The target is a DUF488 domain-containing protein.

Target sequence: MAHIQLKRVYTAAQREDGVRVLVDRLWPRGVVKGDGRVSCWLKEVAPTHELRRTFHRDHDFAAFARNYRTELSEREEAKEALRQLCALAKTVERVTLVFASKDEQHNNAVVLRNVLFKTCHL

Starting nanobody, numbered sequentially along the chain: QVQLQESGGGLVQSGGSLRLSCAASRNYIIWLATGWYRQAPGNQRELVASIAVDGTTDYVDSVKGRFTISRDIAENTVYLQMNSLNPEDTAVYYCKGLKLGDNGIIAYWGKGTQVTVSS

Folding the sequences together gives this model.
Amino acid sequence: MAHIQLKRVYTAAQREDGVRVLVDRLWPRGVVKGDGRVSCWLKEVAPTHELRRTFHRDHDFAAFARNYRTELSEREEAKEALRQLCALAKTVERVTLVFASKDEQHNNAVVLRNVLFKTCHL
Amino acid sequence: QVQLQESGGGLVQSGGSLRLSCAASRNYIIWLATGWYRQAPGNQRELVASIAVDGTTDYVDSVKGRFTISRDIAENTVYLQMNSLNPEDTAVYYCKGLKLGDNGIIAYWGKGTQVTVSS
């Protein structure tokens, strides 16, 4: 059963991280492709640009989290991406969700891990 | 439907180099593994090189030191750099991808690209 960690993408990759999945819609500035910090990029699981923009404007994390959960349950590409991430987490020993935000407590990866815990029976 | 497409094959003199590319029709696929196989006339298709989702690579002994598998994570594309080619490398090269489906692992194959190494 996979353990799901959260780390900023800028942290050096550790072997214990397993598969480092980037869950932001934009590729992070300053991360070189192929330097090992990102194993795969699942941008379709990330919040829409519109939702990200709204959160940046109003700083309402509770609303962001509710709307992001709605996107994950209703948008077809997000649902497919979530199924793939769920299957990966069940197949490999470790998944680390990586993200660019400096706020490690209030970000999309935190919401996504909670959704995975509730829906994937990890 | 997911389709894989190889490119970069061709005719090259012994000692030469080629770079093969493989891309999927959709970019959002998590590949548990991707890789290259080859089949010469009269032979079984054999693994050449593979790369797992965590970046771990594997090579058949006959190509070690000469071939390098790599990925562009952002474009979800896999490459095979083939150096120091010899006539024994002549084959059709196939891209393979393993995707997790609802009920297990599904293999997808490209149509193949011909590599011919002249002496």

All structures and binding outcomes here are computed predictions, and none comes from an experiment.

How does mutating the binder's isoleucine 29 to serine and isoleucine 30 to glutamine affect binding strength?

Predicted strength falls sharply, and the starting design remains the baseline. In CDR1, Ile30 rests against the target's Leu42, Gln84 and Leu88, while Ile29 grazes Gln84. The variant cannot be placed reliably on the target. Polar side chains probably suit this leucine-rich patch poorly, though neither mutation is tested alone.

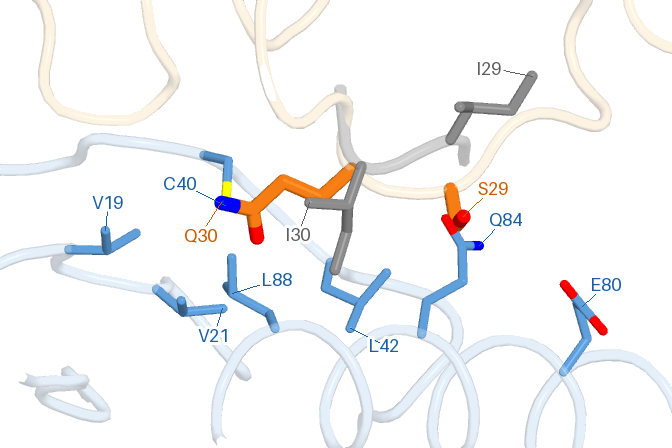
Isoleucine 29 to serine and isoleucine 30 to glutamine, with old side chains gray, new ones orange, and target residues including Leu42, Gln84 and Leu88 blue. Each close-up shows one of several predicted models, with close polar atoms joined by dashes; the discussion ignores those that don't recur across predictions.

What is isoleucine 106 to valine likely to do to binding?

Likely nothing, so the baseline stays. This CDR3 position makes no lasting contact with the target before or after losing a methyl group.

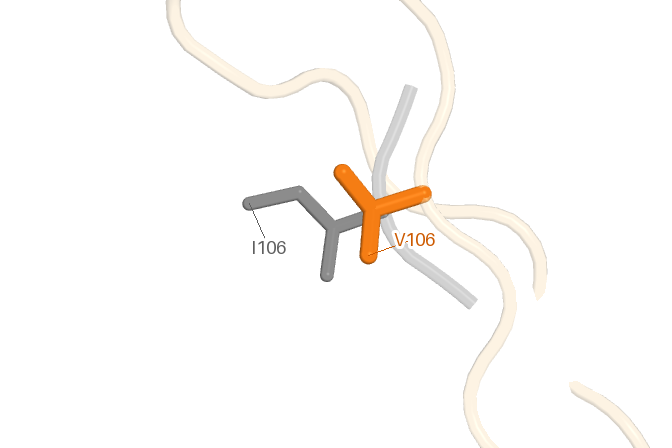
Isoleucine 106 to valine in the binder.

Would a variant with tyrosine 28 to asparagine, glycine 101 to leucine and asparagine 103 to glycine bind more weakly or more strongly than the baseline?

More strongly, the prediction says, and all three mutations are kept. In CDR1, Asn28 retains tyrosine's contact with target Glu44 and its backbone hydrogen bond to Gln84, but gives up Glu80. In CDR3, Leu101 newly brushes target Ala87, while position 103 stays out of contact. These small shifts do not reveal which mutation helps.

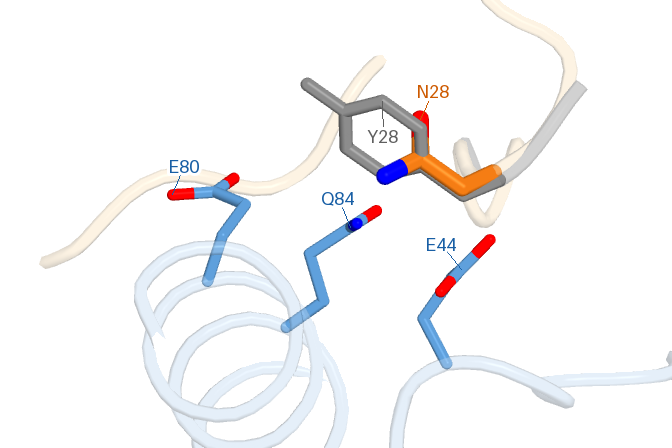
Tyrosine 28 to asparagine beside target Glu44, Glu80 and Gln84.

What do arginine 26 to asparagine and alanine 52 to threonine mean for target engagement?

Stronger engagement is predicted, and this variant becomes the baseline. Neither position 26 in CDR1 nor 52 in CDR2 steadily touches the target before or after, so the contacts leave the gain unexplained.

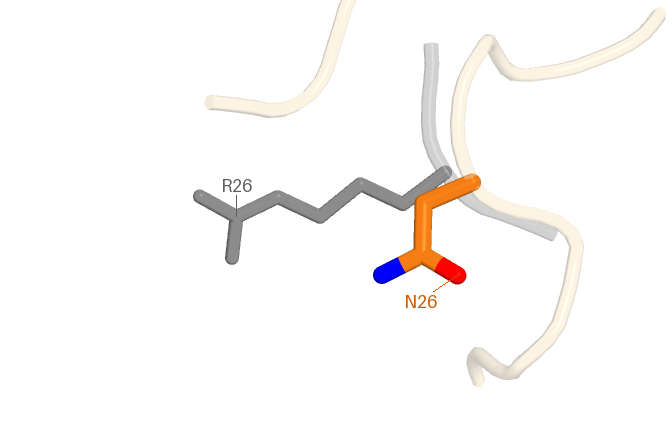
Arginine 26 to asparagine in the binder.

Is a variant with asparagine 26 to arginine and aspartate 58 to asparagine better, worse or tied?

Far worse in the prediction, so it is dropped. Neither the CDR1 nor the CDR2 residue has a stable target contact in the baseline, yet the variant has no dependable binding position. Both mutations make the binder more positive, but their effects cannot be separated, and the contacts offer no explanation.

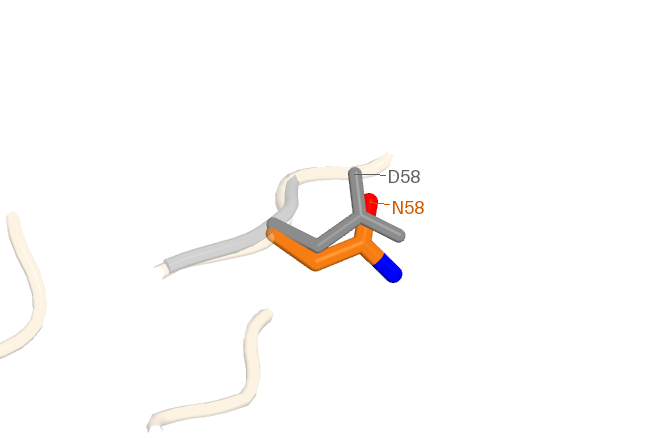
Aspartate 58 to asparagine in the binder.

How would binding shift if the binder took on threonine 56 to arginine?

It is predicted to strengthen, and Arg56 joins the baseline. This CDR2 position has no persistent partner on the target with either side chain. A longer-range charge effect or a change in loop behavior is possible, but the contacts show neither.

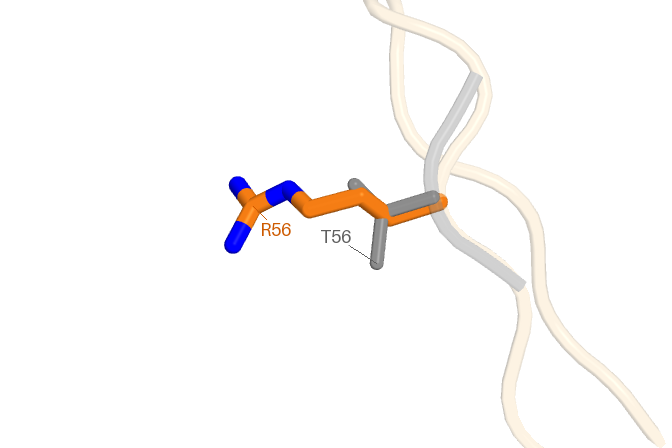
Threonine 56 to arginine in the binder.

What impact do isoleucine 30 to valine and valine 53 to histidine have on binding strength?

Computed strength drops steeply, and neither is kept. The binder adopts a different pose, in which position 30 loses the target's Leu42, Gln84 and Leu88, and position 53 in CDR2 loses Val19 and Cys40. Shortening one hydrophobic side chain while making the other larger and more polar may spoil the fit, though either could be responsible.

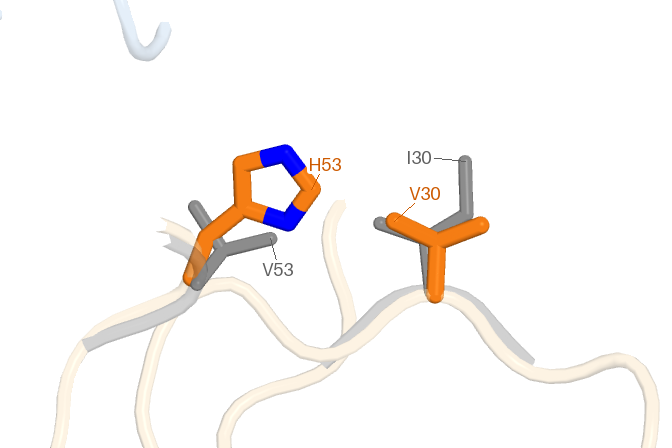
Isoleucine 30 to valine and valine 53 to histidine in the binder.

What is threonine 57 to isoleucine likely to do to binding?

No real change is expected, and Thr57 stays. Neither side chain holds a target contact at this CDR2 position, so the added hydrophobic surface presumably goes unused.

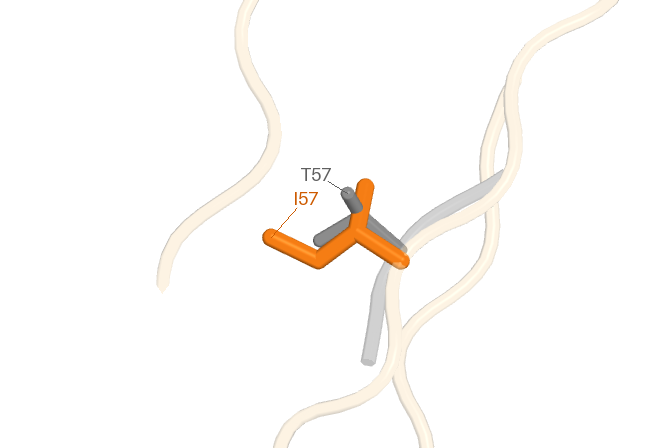
Threonine 57 to isoleucine in the binder.

Would the isoleucine 29 to leucine variant bind more weakly or more strongly than the baseline?

Much more weakly, as modelled, so Ile29 stays. Both side chains only skim target Gln84, but the binder's framework residue Ile73 loses its contact with target Trp27. Leucine is the same size as isoleucine and branches differently, which suggests that shape here helps position other parts of the binder.

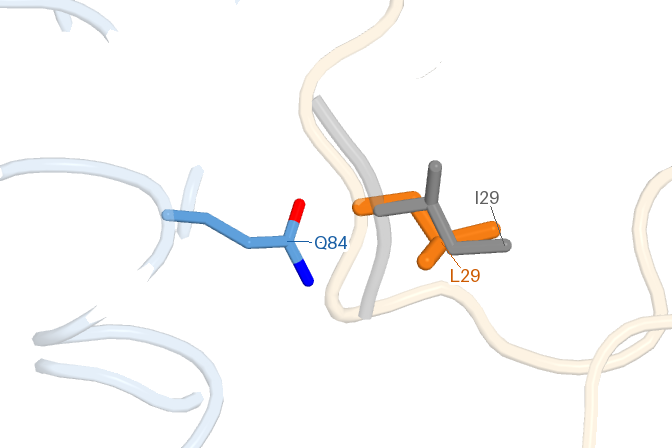
Isoleucine 29 to leucine beside target Gln84.

What follows for target engagement from isoleucine 29 to valine and tryptophan 31 to phenylalanine?

Much weaker engagement is predicted, and the baseline stands. Position 29 still grazes target Gln84 and position 31 still has no regular partner. However, the baseline's hydrogen bond from binder Asn28 to the backbone of target Glu77 disappears. One or both smaller side chains may support CDR1 less well.

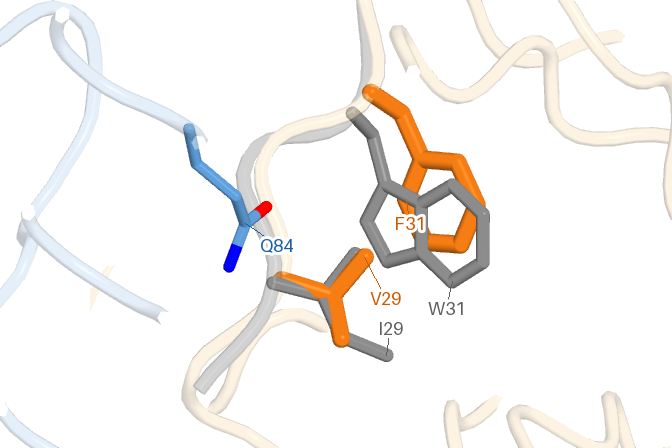
Isoleucine 29 to valine and tryptophan 31 to phenylalanine, with target Gln84.

Does aspartate 102 to isoleucine come out better, worse or tied?

Far worse by computation, so Asp102 is retained. Aspartate has no steady target contact in this baseline, whereas isoleucine lies against the target's Cys86 and Ala87. Binder Ile30 also gains target Cys40, but Asn28 loses its hydrogen bond to the target's Glu77 backbone. The new CDR3 packing may come at the cost of a better arrangement elsewhere.

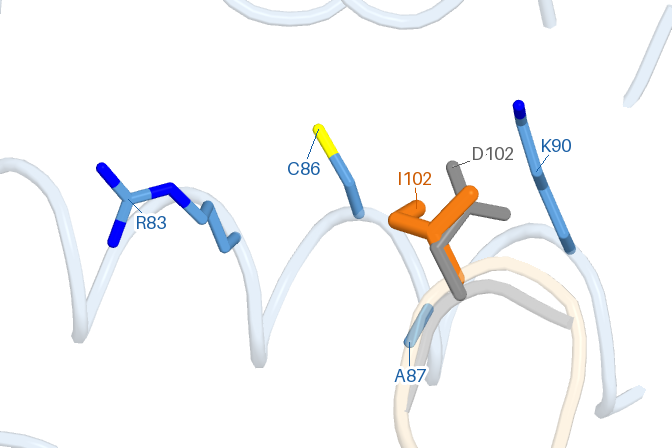
Aspartate 102 to isoleucine near target Arg83, Cys86, Ala87 and Lys90.

How would binding shift with isoleucine 29 to phenylalanine and leucine 101 to glycine?

It is expected to weaken greatly, and both are discarded. Position 29 loses its light touch on target Gln84, and position 101 its touch on Ala87, although binder Ile30 picks up target Cys40. An aromatic ring could distort CDR1, and glycine could loosen CDR3, but this variant cannot distinguish the two.

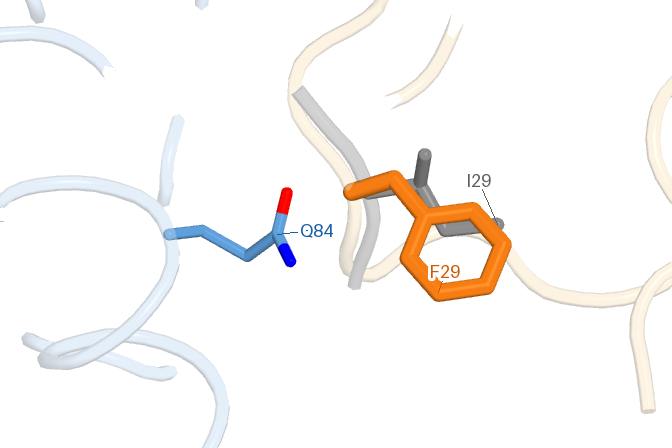
Isoleucine 29 to phenylalanine, with target Gln84.

How do aspartate 54 to threonine and leucine 100 to isoleucine affect binding strength?

Predicted strength increases, and both enter the baseline. In CDR2, Thr54 settles against target Val19, where aspartate had no stable contact, and neighboring Val53 adds target Ser39. In CDR3, Ile100 keeps the target's Ala87 and Thr91 but lets go of Leu88. An uncharged, methyl-bearing threonine plausibly suits Val19 better than a carboxylate does, although the gain belongs to the pair.

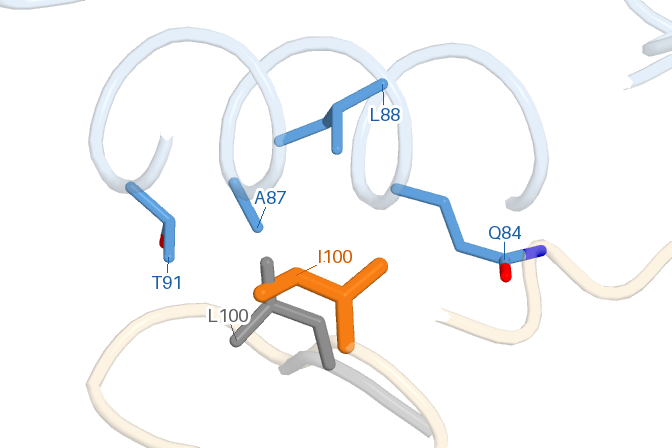
Leucine 100 to isoleucine near target Gln84, Ala87, Leu88 and Thr91.

What is isoleucine 100 to threonine likely to do to binding?

Diminish it, according to the prediction, so Ile100 stays. Threonine leaves the target's Ala87 and Thr91 and only brushes Ser39 and Cys40. Binder Asn28 also loses its hydrogen bond to target Glu77, and binder Lys99 its salt bridge with target Glu80. A smaller, more polar side chain seems less able to hold CDR3 against the helix.

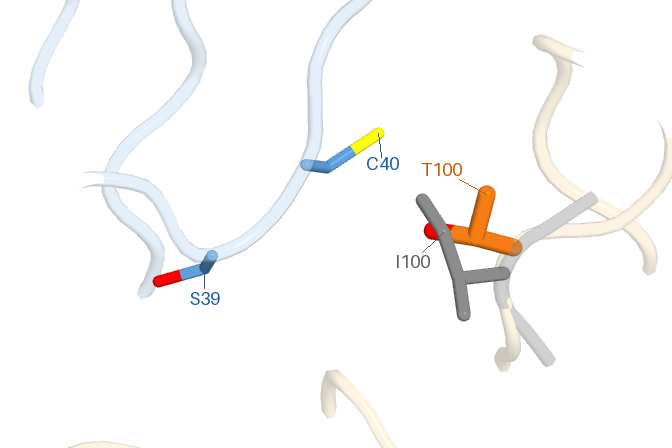
Isoleucine 100 to threonine, with target Ser39 and Cys40.

Would asparagine 28 to serine, isoleucine 30 to arginine and valine 53 to aspartate make binding weaker or stronger?

Far weaker in the model, and none is carried forward. The binder sits differently, with positions 28 and 30 losing their target contacts, including their backbone hydrogen bonds to Gln84. Position 53 trades the target's Val19, Ser39 and Cys40 for Val92. Burying charges at largely hydrophobic sites is probably costly, though no mutation is isolated.

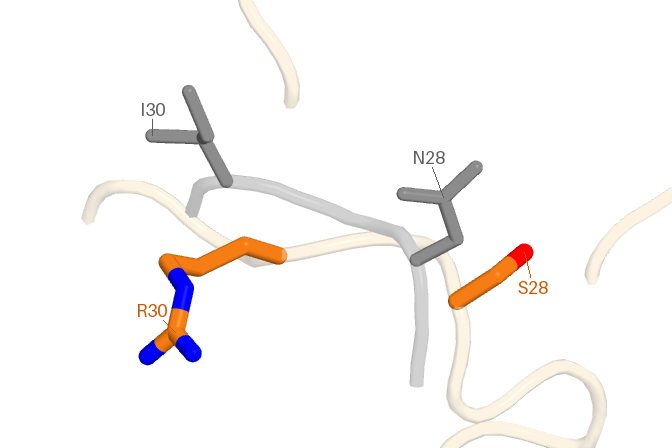
Asparagine 28 to serine and isoleucine 30 to arginine in the binder.

Is the leucine 101 to glutamine variant better, worse or tied?

A predicted tie, so Leu101 remains. Either side chain makes only glancing contact with target Ala87, which suggests that this edge of the interface accepts both polar and hydrophobic residues.

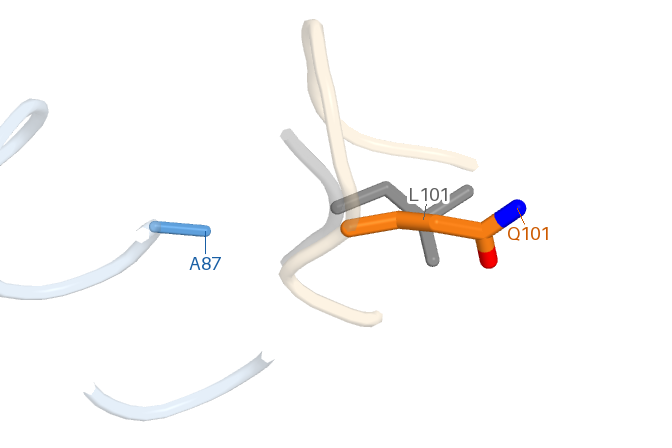
Leucine 101 to glutamine beside target Ala87.

Which design comes out best overall?

It combines arginine 26 to asparagine, tyrosine 28 to asparagine, alanine 52 to threonine, aspartate 54 to threonine, threonine 56 to arginine, leucine 100 to isoleucine, glycine 101 to leucine and asparagine 103 to glycine. It is predicted to bind far better than the starting nanobody, with a confidently modelled interface.

Its sequence: QVQLQESGGGLVQSGGSLRLSCAASNNNIIWLATGWYRQAPGNQRELVASITVTGRTDYVDSVKGRFTISRDIAENTVYLQMNSLNPEDTAVYYCKGLKILDGGIIAYWGKGTQVTVSS

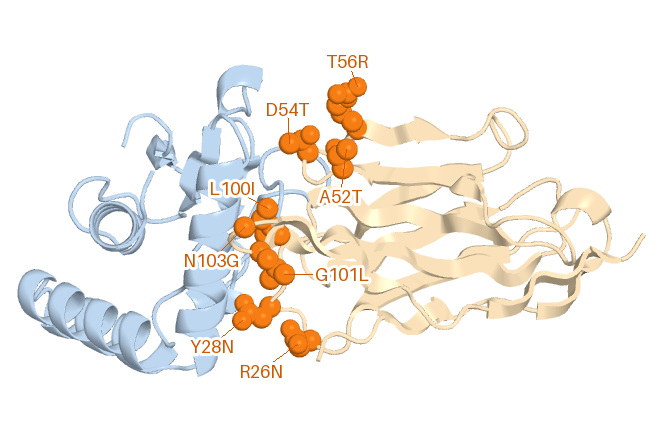
The whole final complex, with the target pale blue, the binder pale orange and side chains that differ from the start as orange spheres.

What does this target want from a binder?

The predictions favor branched hydrophobic side chains at the core: Ile30 against the target's Leu42, Gln84 and Leu88, Val53 against Val19, Ser39 and Cys40, and Ile100 against Ala87 and Thr91. Uncharged Thr54 adds to the cover on target Val19. The framework contributes too, with nonpolar Ile73 and Ala74 lying on the target loops around Trp27 and Trp41, and Arg71 hydrogen bonding to the backbone of target Ser39.

Polar contacts complete the modelled interface. The backbones of binder residues 28 and 30 hydrogen bond to target Gln84, and Asn28 bonds to the backbone of target Glu77. The binder's Lys99 and Asp102 form salt bridges with the target's Glu80 and Lys90, respectively.

The predictions also favor Ile29 and Arg56, despite little or no direct contact. They argue against even leucine at 29, against threonine at 100 and against isoleucine at 102. Polar or charged replacements at 30 and 53 also look best avoided, though that evidence comes only from combined mutations.